# Mutational analysis of a minibinder against a 4-vinyl reductase domain protein

The target was a 4-vinyl reductase (4VR) domain-containing protein from Pseudomonadota, and the sequence used may represent a single domain. The site was formed mainly by helices, with adjoining loops and strands. The binder was a 65-residue minibinder with three helices. All structures and binding effects were predicted computationally, and none was measured.

Target sequence: MKTSASEAIQMQGIIYTVLSDMVIEKFGVLFWDQMLEDLKPSSEGVYTSGQQYNDDELLAMVGYLSEKAQIPAPDLVRAYGEYLFTHLFNSLPENYPHKSDLKTFLLSVDKVIHKEVQRLYPNAYLPQFENRVEEKTLTMSYYSKRQLCAAAEGLILGAAKQFNQPVKITQPVCMHCGADHCEIVVEFLPS

Starting binder: QKKKKKKLNEEDREKLIKLAMQYLSAKSNDEREEIFEEMKEILDDDEDSEEVAAIIILGMIFMGI

Predicted complex (target, then binder):
Amino acid sequence: MKTSASEAIQMQGIIYTVLSDMVIEKFGVLFWDQMLEDLKPSSEGVYTSGQQYNDDELLAMVGYLSEKAQIPAPDLVRAYGEYLFTHLFNSLPENYPHKSDLKTFLLSVDKVIHKEVQRLYPNAYLPQFENRVEEKTLTMSYYSKRQLCAAAEGLILGAAKQFNQPVKITQPVCMHCGADHCEIVVEFLPS
Amino acid sequence: QKKKKKKLNEEDREKLIKLAMQYLSAKSNDEREEIFEEMKEILDDDEDSEEVAAIIILGMIFMGI
């Protein structure tokens, strides 16, 4: 018998433990504790990296932070994406084949998700990225029902730091403005 | 020309998922190295098991968005 829950889209516990670390670092442990008391998530704020949790807890925490800190939700999600990548990237193995430069790395993202991750999650919903390369820019068209393009921008900013490659990022097309996808334009700047 | 990929059984998929998440949450390089070797052992039928293990780890970061 195979559990039917294996097809549900869930957030891995690491997503929440990194969020907790960020909130505690930026706002303090008392703020984190108060957020848990106010939101009463079913996880009770205890996350195991190998376990999965409901997407709704992340959205609730972002909303809470946005309201309490008076920061627009996209700015918080972007900061979280940058924090997530920065804290996890140092662990990437040296033998990752696309570590030569930021542009090559970003161009590999869609293949990475759909080639090897799909072997592990054959029925999972996966985000999609379509790339368009120009002189000094890479446009990554992001398609996902999660609509986390600000997190994708944050992840790119974290990657830019790791590769020591200055960038400027804009989103002239965004799902939060009514489009069916986001266009994330990455301009590569002189070092 | 060799076949590059085989289907993973459910047990191996579960182990790889757990190991990739443990890798991302690990606090030391020694711990990461040990986990990475265990992932490679599960993938030992892949011609490029080191590359595949690294790709899986990275993919876990991006699949959630």

Each trial introduced mutations into the best binder so far, the incumbent, and was compared with it.

Trial 1. Predicted binding of the target improved after I55Q. In binder helix 3, Ile55 had rested against target Tyr96, Pro97, Val112 and Glu116, whereas Gln55 kept only Val112. Elsewhere, binder Met21 reached target Gly50, and binder Leu58 lost target Leu92. A polar amide may suit the neighborhood of a glutamate, but the contacts did not explain the gain. The mutant became the incumbent.

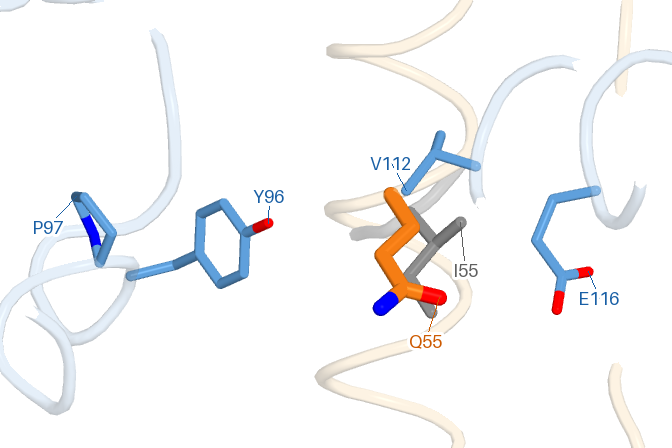
I55Q beside target Tyr96, Pro97, Val112 and Glu116, with the old side chain in gray, the new one in orange and target residues in blue. These views use one predicted model apiece and draw its polar contacts as dashes; the description keeps to bonds found in a majority of the models.

Trial 2. G64L was annotated as affinity-enhancing in the prediction. Binder Gly64, at the end of helix 3, had offered only a backbone hydrogen bond to target Arg146. Leucine kept that bond and added side-chain contact with target Gln12 and Ile15, probably covering surface that glycine had left bare. G64L was carried forward.

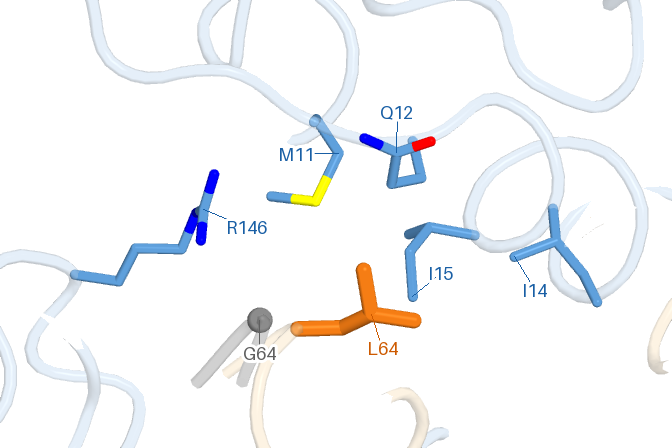
G64L with target Met11, Gln12, Ile14, Ile15 and Arg146.

Trial 3. The K5E/Q55E/I61A change seemed to hurt predicted binding. Binder Lys5 had lain against the like-charged target Arg119, while Glu5 only grazed target Lys115. Binder Glu55 kept the glutamine's contacts with target Val112 and Glu116 but placed a negative charge beside the latter. Shortening binder Ile61 to alanine exchanged target Leu88 for Leu84. Repulsion and reduced hydrophobic bulk were both plausible causes, but could not be separated. The incumbent was retained.

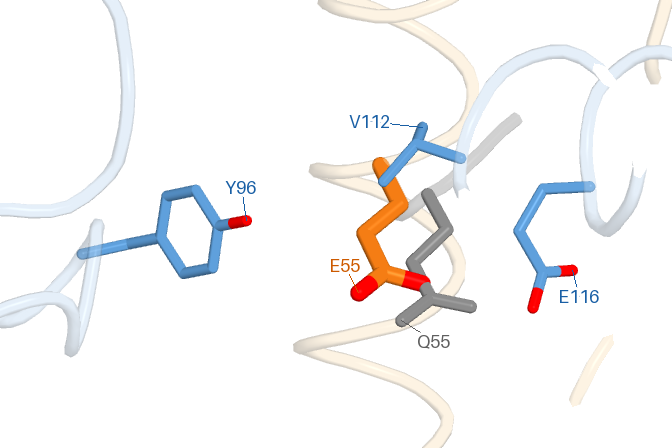
Q55E with target Tyr96, Val112 and Glu116.

Trial 4. Our model estimated that K27D boosted binding. Lys27, in the loop after binder helix 1, had made no lasting target contact. Asp27 formed a hydrogen bond with the backbone of target Ser49, a role well suited to a short carboxylate side chain. The pose also shifted: binder Lys5 left target Arg119, binder Glu10 formed a salt bridge with that arginine, and binder Arg13 formed one with target Glu116. The gain may have reflected the new pose as well as the new hydrogen bond. This design became the incumbent.

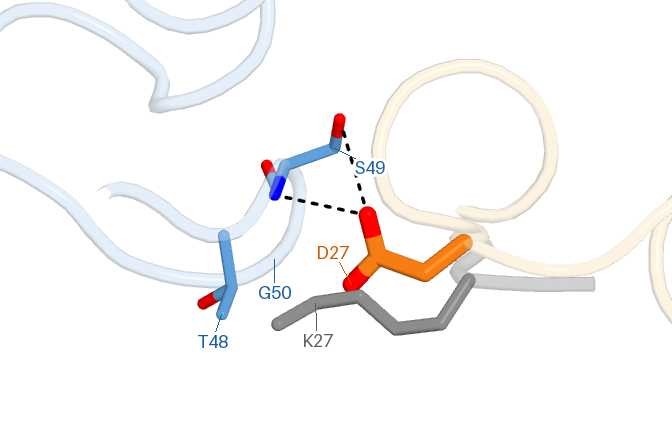
K27D with target Thr48, Ser49 and Gly50, the old binder superposed on the new pose.

Trial 5. After F36Y/A54L/L58Y, modelled binding deteriorated. In helix 3, binder Leu58 had nestled among target Phe85, Leu88, Phe89, Leu92, Tyr96 and Phe105, of which Tyr58 reached only the last two. In helix 2, binder Tyr36 lost the phenylalanine's contacts with target Leu92 and Pro93. Binder Leu54 kept target Tyr96 but lost Leu92, and the salt bridges of binder Glu10 and Arg13 disappeared. Larger or more polar groups probably fitted this hydrophobic patch poorly, although no mutation was isolated. The set was discarded.

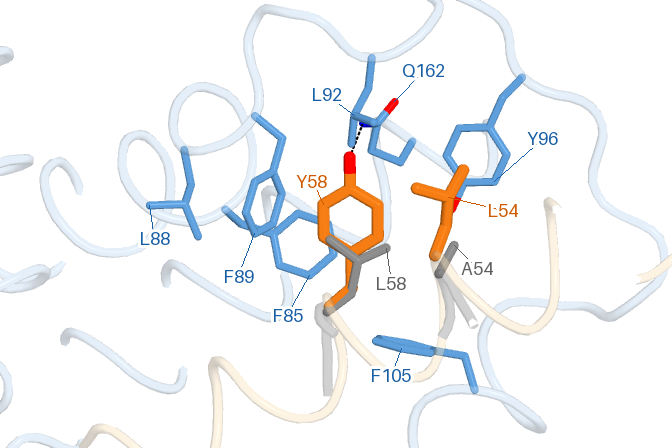
L58Y and A54L with target Phe85, Leu88, Phe89, Leu92, Tyr96 and Phe105.

Trial 6. The predicted annotation for M63T was affinity-neutral. Met63, late in binder helix 3, had contacted target His114 and Phe129. The shorter threonine only brushed target Ile113, His114, Val117 and nearby residues, suggesting that the reach of methionine contributed little. The incumbent stood.

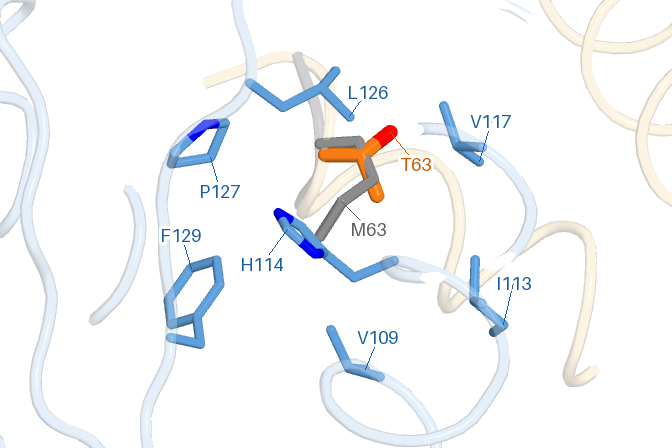
M63T with target Ile113, His114, Val117, Leu126, Pro127 and Phe129.

Trial 7. The D48I/E51N/L64I change appeared to do little to computed binding. Within binder helix 3, Ile48 gave up the aspartate's salt bridge to target Lys99. Binder Asn51 kept a hydrogen bond to target Ser100, but lacked the glutamate's bond to that residue's backbone and its contacts with target Pro97 and Lys99. Binder Ile64, similar in size to leucine, preserved the backbone bond to target Arg146 and touched Ile15 as well as Gln12. The lost contacts were either minor or offset, and the mutations were not adopted.

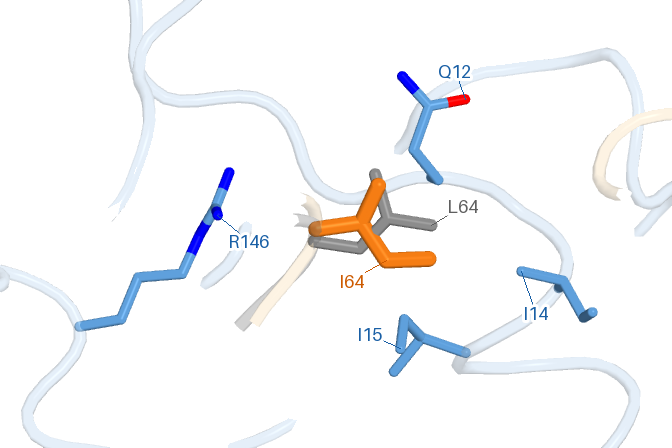
L64I with target Gln12, Ile14, Ile15 and Arg146.

Trial 8. By our model's estimate, L24M/S25A/E47R greatly diminished binding. At the end of binder helix 1, Met24 met target Ile14 and Leu88 just as leucine had, but Ala25 lacked the backbone-to-backbone hydrogen bond between Ser25 and target Gly50. Binder loop residue 47 had little target contact as either glutamate or arginine. The pose shifted, and the salt bridges of binder Glu10 and Arg13 were lost. Release of the target's Gly50 loop may have contributed, but the responsible mutation was not identified. The incumbent was kept.

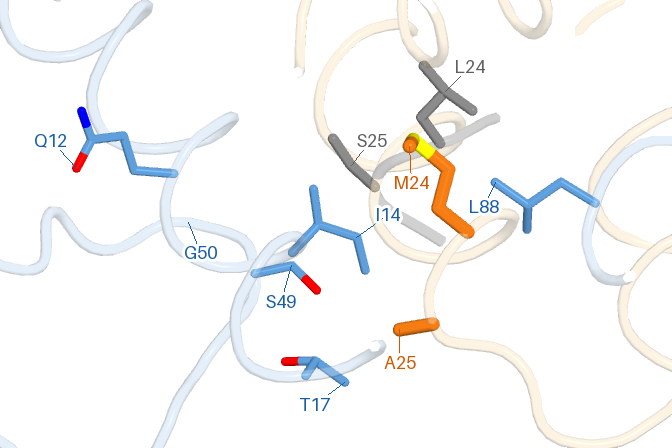
L24M and S25A with target Gln12, Ile14, Thr17, Ser49, Gly50 and Leu88.

Trial 9. With L58F, binding of the target was predicted to deteriorate. Relative to leucine, binder Phe58 lost target Phe85, Leu88 and Phe89, kept Leu92, Tyr96 and Phe105, and gained Val109 and Val112. The pose moved, again breaking the salt bridges of binder Glu10 and Arg13. Tyr58 had lost the same part of the pocket in trial 5, which suggested that an aromatic ring fitted less well than branched leucine even without a hydroxyl. Leu58 was retained.

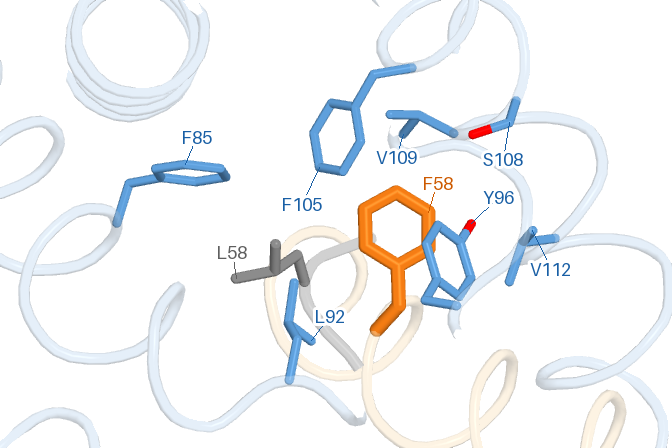
L58F with target Phe85, Leu92, Tyr96, Phe105, Val109 and Val112.

Trial 10. The computed annotation for L24E/E51Q/A54L was strongly affinity-reducing. Binder Glu24 kept target Ile14 but lost Leu88, bringing a charge to a hydrophobic spot. Binder Gln51 lost the glutamate's hydrogen bonds to target Ser100 and only skimmed that loop. Binder Leu54 contacted target Leu92 and Tyr96, as alanine had. In addition, binder Tyr23 lost contact with target Leu88 and a hydrogen bond to Ser91. The charge at position 24 was a likely contributor, but was not tested alone. The design was rejected.

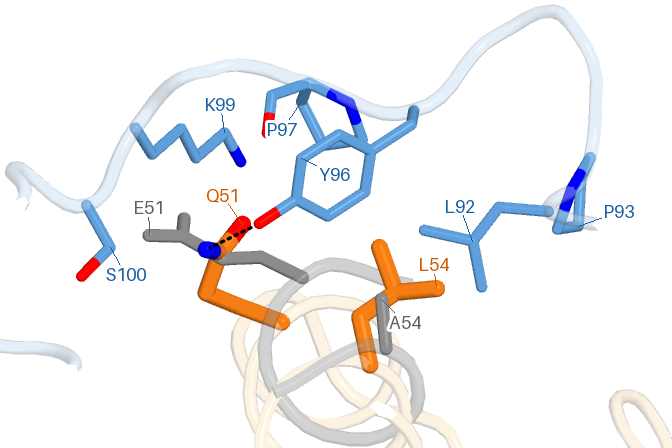
E51Q and A54L with target Leu92, Pro93, Tyr96, Pro97, Lys99 and Ser100.

Trial 11. The S25G/G59L/M63T change seemed to help binding in the prediction. Binder Gly59, in helix 3, had scarcely reached the target, whereas Leu59 lay against target Phe105, Ser108 and Val109. Binder Gly25 preserved the backbone bond to target Gly50, and binder Thr63 contacted target Ile113 in place of the methionine's His114 and Phe129. Because M63T alone had been neutral, filling a hydrophobic gap at position 59 was an attractive explanation, although S25G or the combination could also have mattered. All three mutations entered the incumbent.

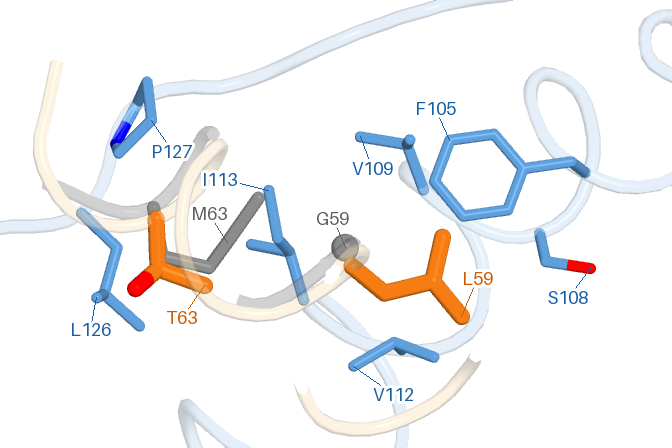
M63T and G59L with target Phe105, Ser108, Val109, Val112 and Ile113.

Trial 12. Our model indicated that R32F left binding essentially unchanged. Arg32, in binder helix 2, had made only glancing contact with target Ser91. Phenylalanine settled against that serine, while binder Leu24 lost target Ile14. A small polar residue probably offered the ring little hydrophobic surface. The mutation was not kept.

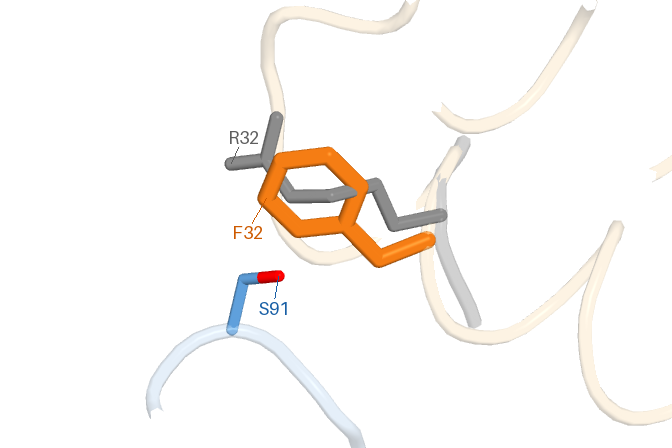
R32F with target Ser91.

Trial 13. Binding after E10R was predicted to remain comparable. In binder helix 1, the salt bridge from Glu10 to target Arg119 gave way to two positive charges in proximity. Tolerance of this reversal suggested that the bridge contributed little by itself, perhaps because water screened the charges. The incumbent was unchanged.

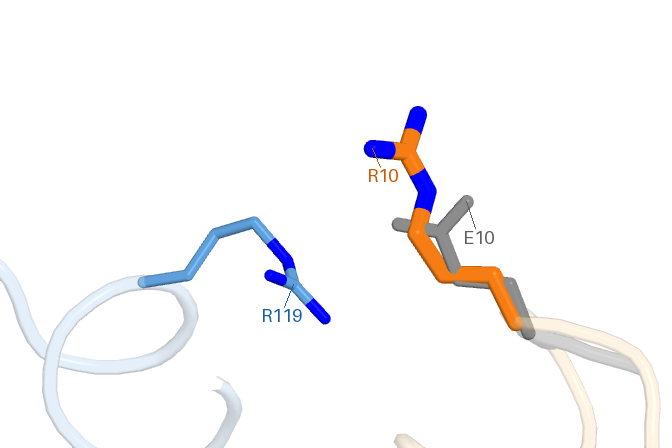
E10R with target Arg119.

Trial 14. E50P was annotated as affinity-neutral by the model. Glu50, early in binder helix 3, had only grazed target Tyr96, and proline instead contacted target Glu94. Proline is often tolerated near the start of a helix, and it displaced no substantial interaction at this position. Glu50 was retained.

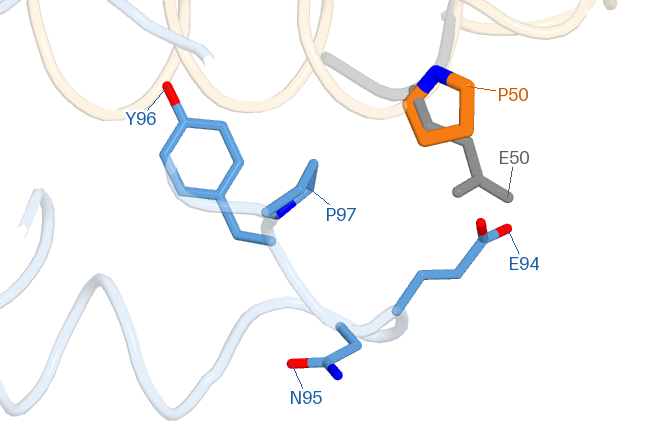
E50P with target Glu94, Asn95, Tyr96 and Pro97.

Trial 15. The I65W change appeared to hurt modelled binding. The binder's C-terminal Ile65 had occupied a pocket of target Phe129, Tyr142, Leu148, Ala151, Ala152 and Leu155. Of these, tryptophan packed only against Leu148 and Ala151, reaching instead toward target Ile15, Tyr80 and Leu84. Its backbone kept hydrogen bonds to target Tyr142 and Ser144 and added one to Arg146, but binder Asp27 lost its hold on target Ser49. The indole was probably too large for the original pocket. The incumbent was kept.

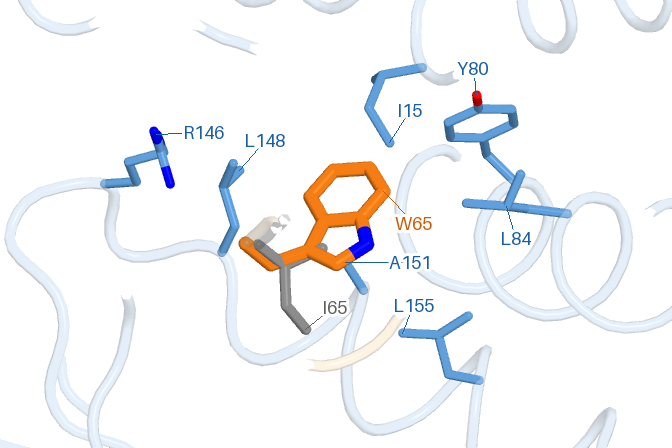
I65W with target Ile15, Tyr80, Leu84, Arg146, Leu148, Ala151 and Leu155.

The best design overall came from trial 11 and carried S25G/K27D/I55Q/G59L/M63T/G64L. Its predicted binding was far better than that of the starting binder, and its interface was modelled with confidence.

Final binder: QKKKKKKLNEEDREKLIKLAMQYLGADSNDEREEIFEEMKEILDDDEDSEEVAAQIILLMIFTLI

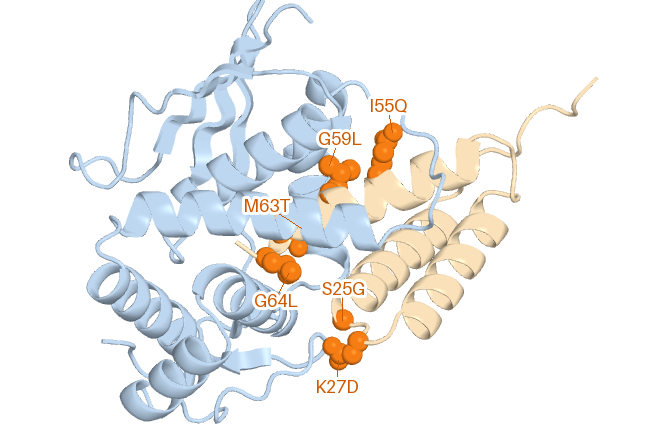
The final complex, with the target in pale blue, the binder in pale orange and side chains differing from the start as orange spheres.

For this target, the predictions favored a hydrophobic end to binder helix 3, with side chains matched in size to their pockets. Binder Leu58 fitted among target Phe85, Leu88 and Phe89, and Ile65 filled the pocket around target Phe129, Tyr142 and Leu155. Binder Ile61 and Phe62 extended this core. Branched aliphatic residues suited binder position 64 and probably 59, while 63 accepted methionine or threonine.

Around the core, the predictions favored polar anchors: binder Asp27 at target Ser49, serine or glycine at 25 bonded to target Gly50, and Gln55 with Glu51 at target Ser100. Binder Tyr23 and Leu24 covered target Leu88, and binder positions 10, 32 and 50 tolerated the substitutions tried. The choices to avoid were aromatic rings at binder position 58 and tryptophan at 65. Glutamate at 24 or 55, alanine at 25 or 61 and leucine at 54 were also suspect, although these were tested only in combination.